A minibinder against Bradyrhizobium heme oxygenase

The target was heme oxygenase from Bradyrhizobium, possibly just one domain of it: MSAFDLTLSSGYRRFLQASAGALLPLEAALVDAGVAKMFSDWPERTRSAAIAADLDQLGGTAHATVSVRPLTASGIIGTMYVLEGSRLGAKFLLKAVAAAADPRIREATAYLSHGNGKRLWQSFLSKLACEESCDEGEAIEAARSAFAAFERAVDRS

The starting design was a 91-residue minibinder: MEEEEEEEEAEDFFEFWILFIDSFYPLLRLFRLMKRGGPNNKDSRKKLREIIREHFQKWREEVKGNPSLLELLDEIEEEYEELFEELEEKN

Folding the sequences together gives this model.
Amino acid sequence: MSAFDLTLSSGYRRFLQASAGALLPLEAALVDAGVAKMFSDWPERTRSAAIAADLDQLGGTAHATVSVRPLTASGIIGTMYVLEGSRLGAKFLLKAVAAAADPRIREATAYLSHGNGKRLWQSFLSKLACEESCDEGEAIEAARSAFAAFERAVDRS
Amino acid sequence: MEEEEEEEEAEDFFEFWILFIDSFYPLLRLFRLMKRGGPNNKDSRKKLREIIREHFQKWREEVKGNPSLLELLDEIEEEYEELFEELEEKN
Repeated sequence: MSAFDLTLSSGYRRFLQASAGALLPLEAALVDAGVAKMFSDWPERTRSAAIAADLDQLGGTAHATVSVRPLTASGIIGTMYVLEGSRLGAKFLLKAVAAAADPRIREATAYLSHGNGKRLWQSFLSKLACEESCDEGEAIEAARSAFAAFERAVDRS
Repeated sequence: MEEEEEEEEAEDFFEFWILFIDSFYPLLRLFRLMKRGGPNNKDSRKKLREIIREHFQKWREEVKGNPSLLELLDEIEEEYEELFEELEEKN
């Protein structure tokens, strides 16, 4: 799937570049679909600015590399599941990145450390459990499409 | 060998993420069944919780050489179990 050496600034930059390639258009699609009306704490969850700041520090530029389809309300749920779930893996990667010998890597962690201490995954899961209406098929397809966008962004990197 | 170890962390992340996404459908169905309540859903809720637990078992096997990720999985599973217990008590 991926060949990113996160101990090297070039490998870490490539990882962030690929991730931003999907994250930016996915978050734009969430905003266009009205995610802020569904999740009032959306401004605390969006990570496009954080990953752009990290890339700027590493000499890169965040930009979309894939296109995503407009989302339905149930599509917001599926897309958010994928994005919020990635926070769990980000904690894992952050331990490795924060221990990197190269200070450029250690200092570019706004994306991976985003939301630390705010329990954003836990509150999302609680909101998901309380969601009263959702087309499960649409949510599942949106989740698969969101992850496929990351796969395409990795392939184009 | 050092190159393979260093690249494994990103690979572990994407493997974790895929397995995490695989649990989404049974999780949605479990939440829906818990909201409906009623004894006729008990066997289905048990089966769906077992499927989610099986995803955690697969995650642990995928990353069993990585103590940090194993610790993370323990934390996440405990959070899931606490949420499931809370939802079951409301029904």

The site was largely helical. The binder's first helix lay along the target's stretch from Gly78 to Leu93, reaching the target's amino terminus at one end and its Leu128 and Glu136 at the other. The binder's third helix met the target around Lys91, Gln122 and Leu125. Every structure and outcome here was computed, with no measured affinity behind it. Each variant made one change to the working design, the best binder up to that point.

We begin in the binder's first helix, with phenylalanine 14 to methionine. This variant scored far below the starting design. The ring had rested against the target's Met1, Phe4, Phe15 and Val154, a hydrophobic cluster suited to a broad aromatic side chain. The methionine could not be placed reliably, so what it did instead remained uncertain.

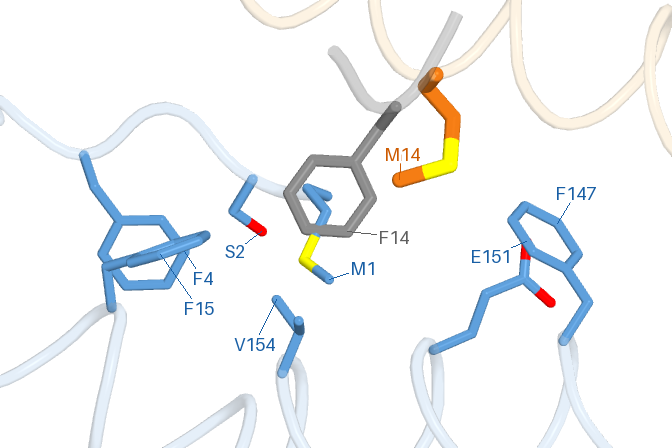
Phenylalanine 14 (gray) to methionine (orange), with target residues in blue, including Met1, Phe4, Phe15 and Val154. The close-ups each come from a single predicted structure, whose polar contacts are dashed; only those that persist from model to model count as bonds in the text.

Changing tryptophan 17 to glutamine, a turn further along, was predicted to weaken binding. Tryptophan had hydrogen-bonded to the backbone of target Val82 and packed against Val82, Ser86, Phe147 and Phe150. Glutamine kept only Ser86 and Phe147. Although it can donate a hydrogen bond, it did not replace this one, and it probably filled the space poorly.

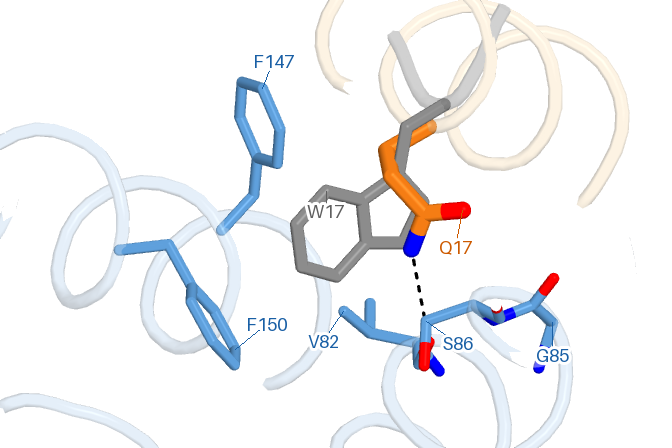
Tryptophan 17 to glutamine, beside target Val82, Ser86, Phe147 and Phe150.

With phenylalanine 14 to valine, predicted binding was much weaker. The short, branched side chain only grazed target Met1 and missed the rest of the cluster. Nearby, binder Glu6, Glu9 and Ala10 also lost contacts, suggesting that this end of the helix had loosened.

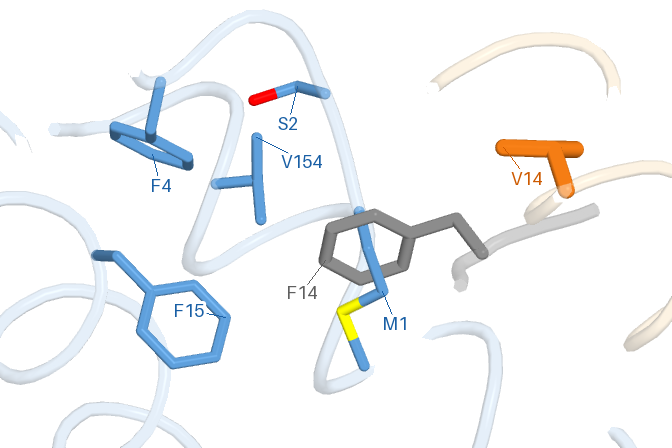
Phenylalanine 14 to valine, with target Met1, Phe4, Phe15 and Val154.

In the third helix, leucine 72 to phenylalanine scored far below the working design. Leucine had lain against target Lys91, whereas the ring reached Leu88, Gly89 and Phe92. Meanwhile binder Phe16 lost its own contact with Gly89, so the larger residue may have crowded an already occupied surface.

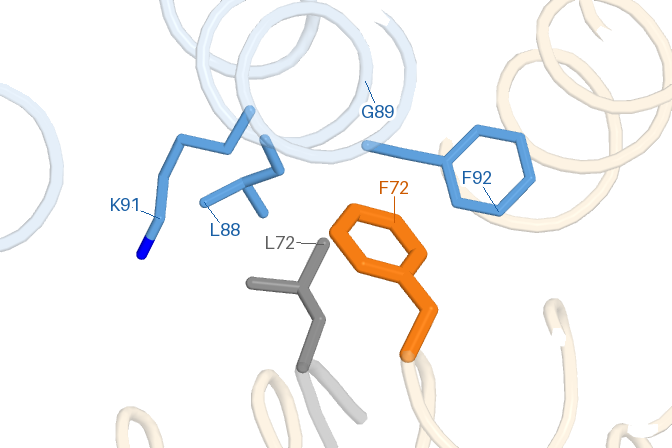
Leucine 72 to phenylalanine, near target Leu88, Gly89, Lys91 and Phe92.

Glutamate 9 to methionine, early in the first helix, left predicted binding about the same. The side chain exchanged target Phe92 for Leu93 and Ala96, apparently an even trade. The starting sequence remained the working design.

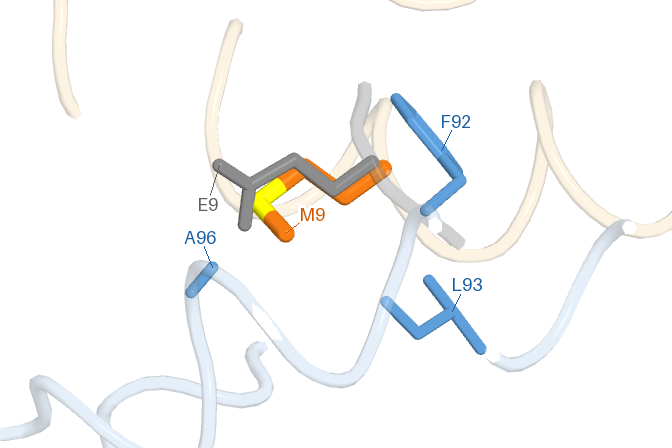
Glutamate 9 to methionine, with target Phe92, Leu93 and Ala96.

Glutamate 86 to glutamine, in the third helix, was predicted to improve binding, and this change was carried forward. Neither residue touched the target consistently. Far away, binder Ala10 gained target Leu6 and binder Phe13 gained target Ala90, but the contacts offered no direct explanation. Removing a negative charge from a very acidic binder may have contributed.

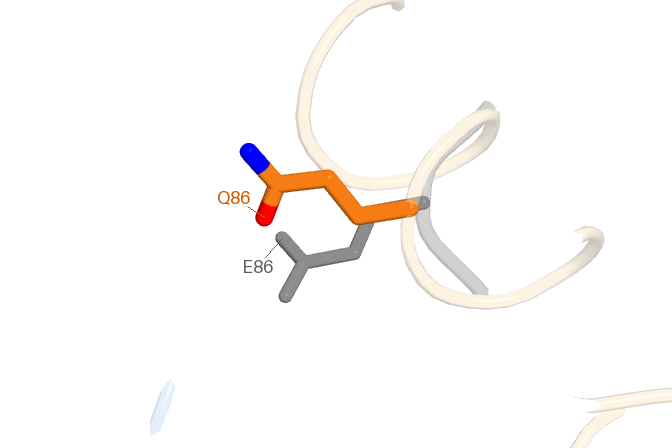
Glutamate 86 to glutamine, with no target residue close enough to draw.

On that new working design, phenylalanine 24 to valine made predicted binding much weaker. From the middle of the first helix, the ring had spanned target Gly78, Tyr81, Ala139, Ile140 and Ala143. Valine retained only Tyr81 and Ile140. Glycine and alanine leave hollows on a helical surface, and valine was probably too short to reach into this one.

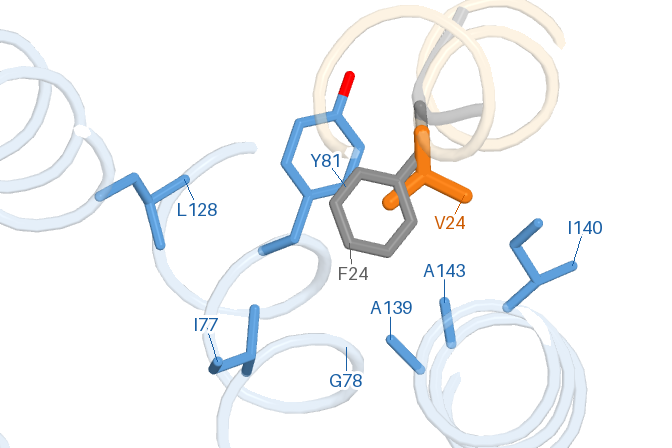
Phenylalanine 24 to valine, among target Gly78, Tyr81, Ala139, Ile140 and Ala143.

Tryptophan 17 to glutamine came up again, now alongside binder Gln86, and scored far below the working design. As before, the hydrogen bond to target Val82 disappeared, along with packing against Val82 and Phe150. This time binder Phe16 and Leu72 lost their contacts too, which may explain the steeper fall.

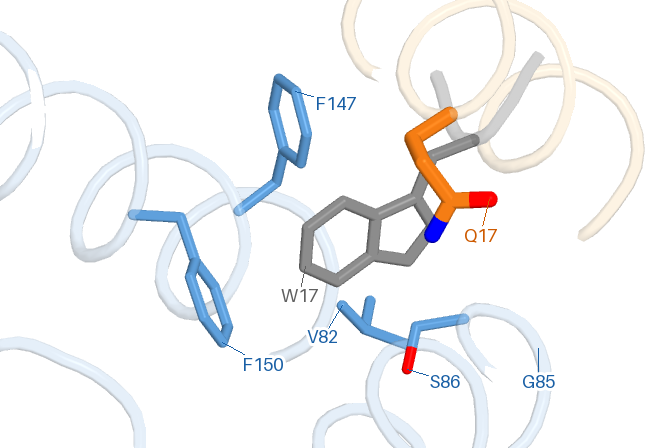
Tryptophan 17 to glutamine, with target Val82, Gly85, Ser86, Phe147 and Phe150.

Isoleucine 21 to phenylalanine, on the same helical face, was predicted to impair binding severely. Isoleucine had fitted against target Val82 and Phe147, partners it shared with binder Trp17. The ring left both for target Ala143 and Arg144, as though it were too bulky for the original space.

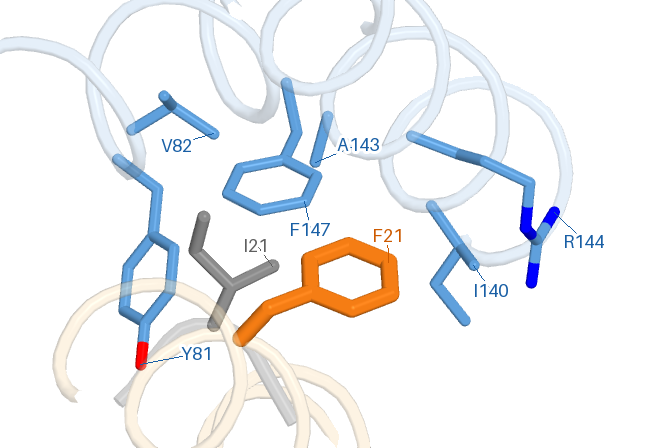
Isoleucine 21 to phenylalanine, near target Val82, Ala143, Arg144 and Phe147.

For tryptophan 17 to leucine, predicted binding was far weaker. Like glutamine, leucine touched target Ser86 and Phe147 but missed Val82 and Phe150, and its side chain could offer no hydrogen bond. Hydrophobicity alone thus seemed insufficient, although these variants did not separate the value of tryptophan's size from that of its hydrogen bond.

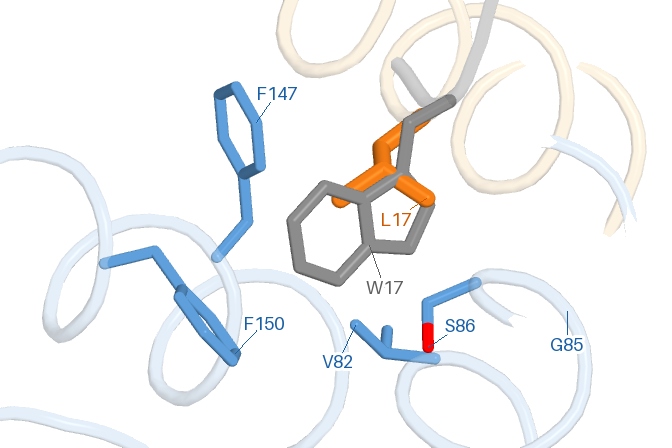
Tryptophan 17 to leucine, beside target Val82, Ser86, Phe147 and Phe150.

Toward the far end of the first helix, phenylalanine 31 to valine scored far below the working design. The ring had covered target Leu125, Leu128 and Ala129, while valine reached only the alanine. Losing cover over the leucines was the likely cost, and a new salt bridge from binder Glu71 to target Lys95 did not make up for it.

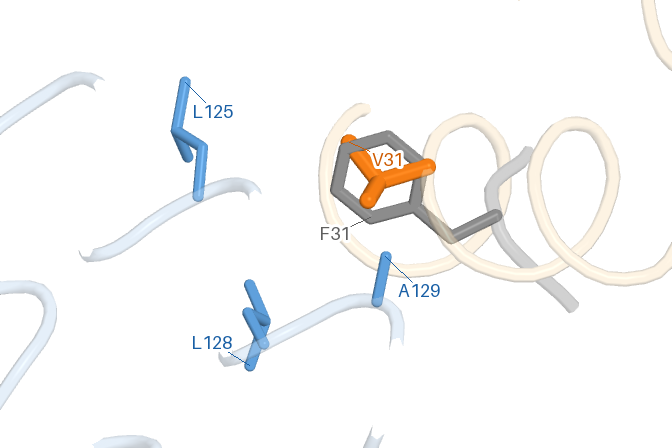
Phenylalanine 31 to valine, with target Leu125, Leu128 and Ala129.

Changing phenylalanine 13 to leucine was predicted to weaken binding greatly. This first-helix ring had lain over target Gly89 and Ala90 while touching Phe15 and Leu93. Leucine held only Leu93, and binder Glu6, Glu9 and Ala10 lost contacts as well. A flat ring probably suited the exposed surface at the glycine better than a branched chain did.

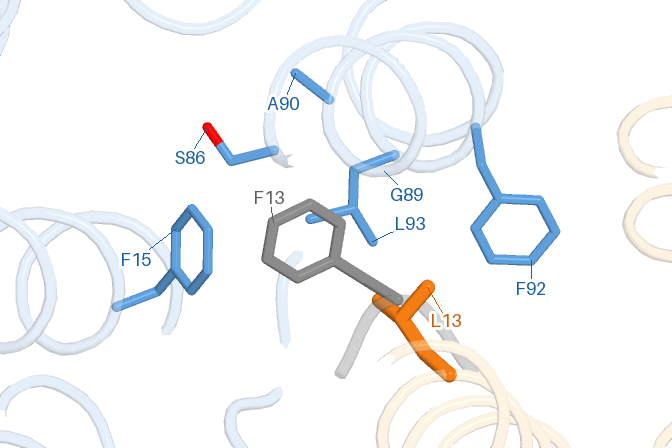
Phenylalanine 13 to leucine, among target Phe15, Gly89, Ala90 and Leu93.

Glutamate 9 to aspartate scored about level with the working design and was not kept. The shorter acid still reached target Phe92. Together with the methionine variant, this suggested a tolerant position where neither charge nor length mattered much.

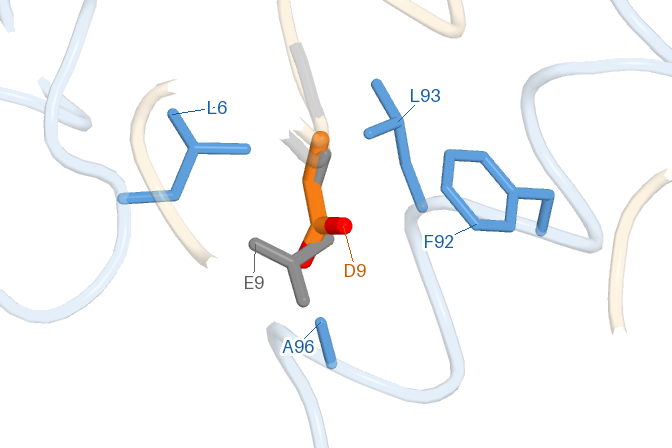
Glutamate 9 to aspartate, near target Leu6, Phe92, Leu93 and Ala96.

In the third helix, glutamate 79 to aspartate was predicted to impair binding. Both residues touched and hydrogen-bonded to target Gln122, so the local contacts did not explain the difference. Aspartate is less favorable in helices, which may have mattered, and binder Phe13 and Asn66 lost contacts with target Ala90 and Phe92, respectively.

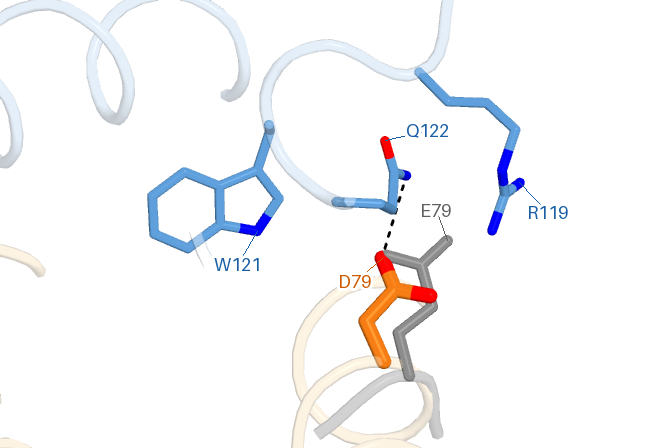
Glutamate 79 to aspartate, beside target Arg119, Trp121 and Gln122.

With phenylalanine 16 to serine, back in the first helix, predicted binding was weaker. The ring had covered target Leu88 and Gly89, whereas the small, polar serine made no lasting contact. Binder Tyr80 gained a hydrogen bond to target Tyr81, apparently too little to offset the lost nonpolar packing.

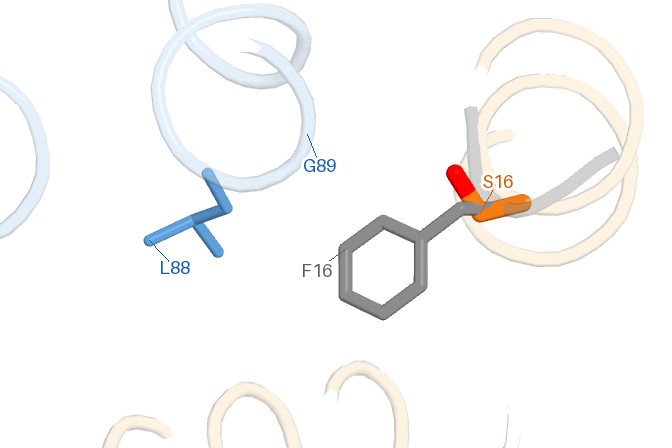
Phenylalanine 16 to serine, with target Leu88 and Gly89.

Arginine 32 to serine, late in the first helix, scored above the working design and was carried forward with Gln86. Arginine had formed a salt bridge with target Glu136 and a hydrogen bond to the backbone of Cys134, while serine merely brushed Glu136. Binder Lys35 rearranged, giving up a salt bridge with target Glu132 to hydrogen-bond to the backbone of Leu128 and rest against Ala129. Exposed salt bridges often contribute little, and the smaller residue may have let this end settle better, though the contacts alone did not establish why.

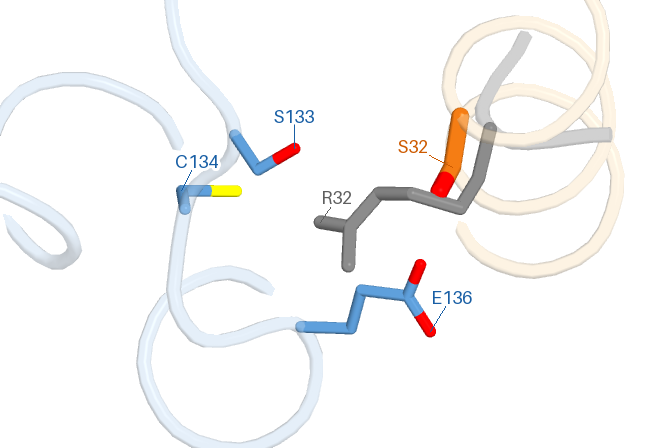
Arginine 32 to serine, near target Ser133, Cys134 and Glu136.

Phenylalanine 14 to methionine, repeated on this working design, was predicted to weaken binding sharply. The ring had touched target Phe15 and Val154, but methionine lay against Met1, Phe147 and Glu151 instead. Binder Glu9 and Asp12 lost target Phe92, and binder Ala10 lost target Phe4. The flexible chain seemed unable to hold this end of the helix as the ring had.

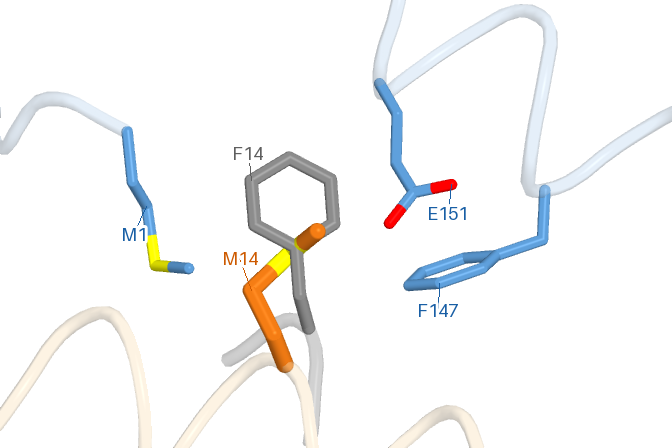
Phenylalanine 14 to methionine, with the old binder laid onto the new pose beside target Met1, Phe147 and Glu151.

The best design overall carried glutamate 86 to glutamine and arginine 32 to serine: MEEEEEEEEAEDFFEFWILFIDSFYPLLRLFSLMKRGGPNNKDSRKKLREIIREHFQKWREEVKGNPSLLELLDEIEEEYEELFEQLEEKN

It scored far above the starting design, and its interface was predicted with confidence.

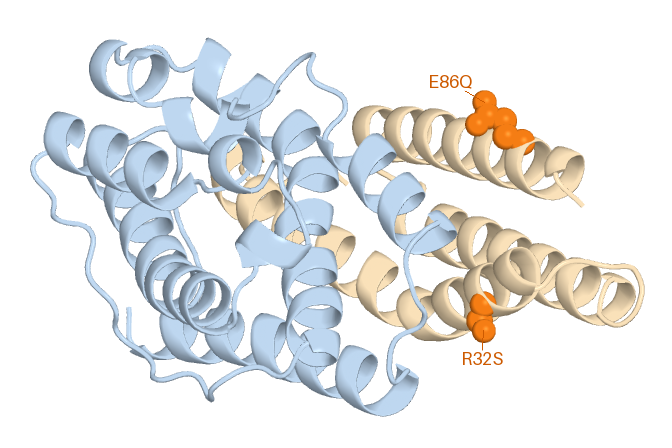
The whole final complex, with the target pale blue, the binder pale orange and the side chains that differ from the start as orange spheres.

So what did this target want from a binder? The predictions favored an aromatic face along the first helix: Phe13 over target Gly89 and Ala90, Phe14 against target Phe15 and Val154, Phe24 beside target Gly78 and Ala143, and Phe31 on target Leu128 and Ala129. Binder Phe16, on target Leu88, appeared to contribute less heavily. At the center they favored Trp17, with its broad ring and its hydrogen bond to the backbone of target Val82.

They also favored medium-sized aliphatic side chains at binder positions 21 and 72, and glutamate over aspartate at 79, while position 9 tolerated both replacements tried. The changes to avoid were trading the interface rings for smaller or more flexible side chains, and putting phenylalanine at 21 or 72. The predicted gains came from leaving the hydrophobic face intact and placing neutral polar residues outside it, serine at 32 and glutamine at 86.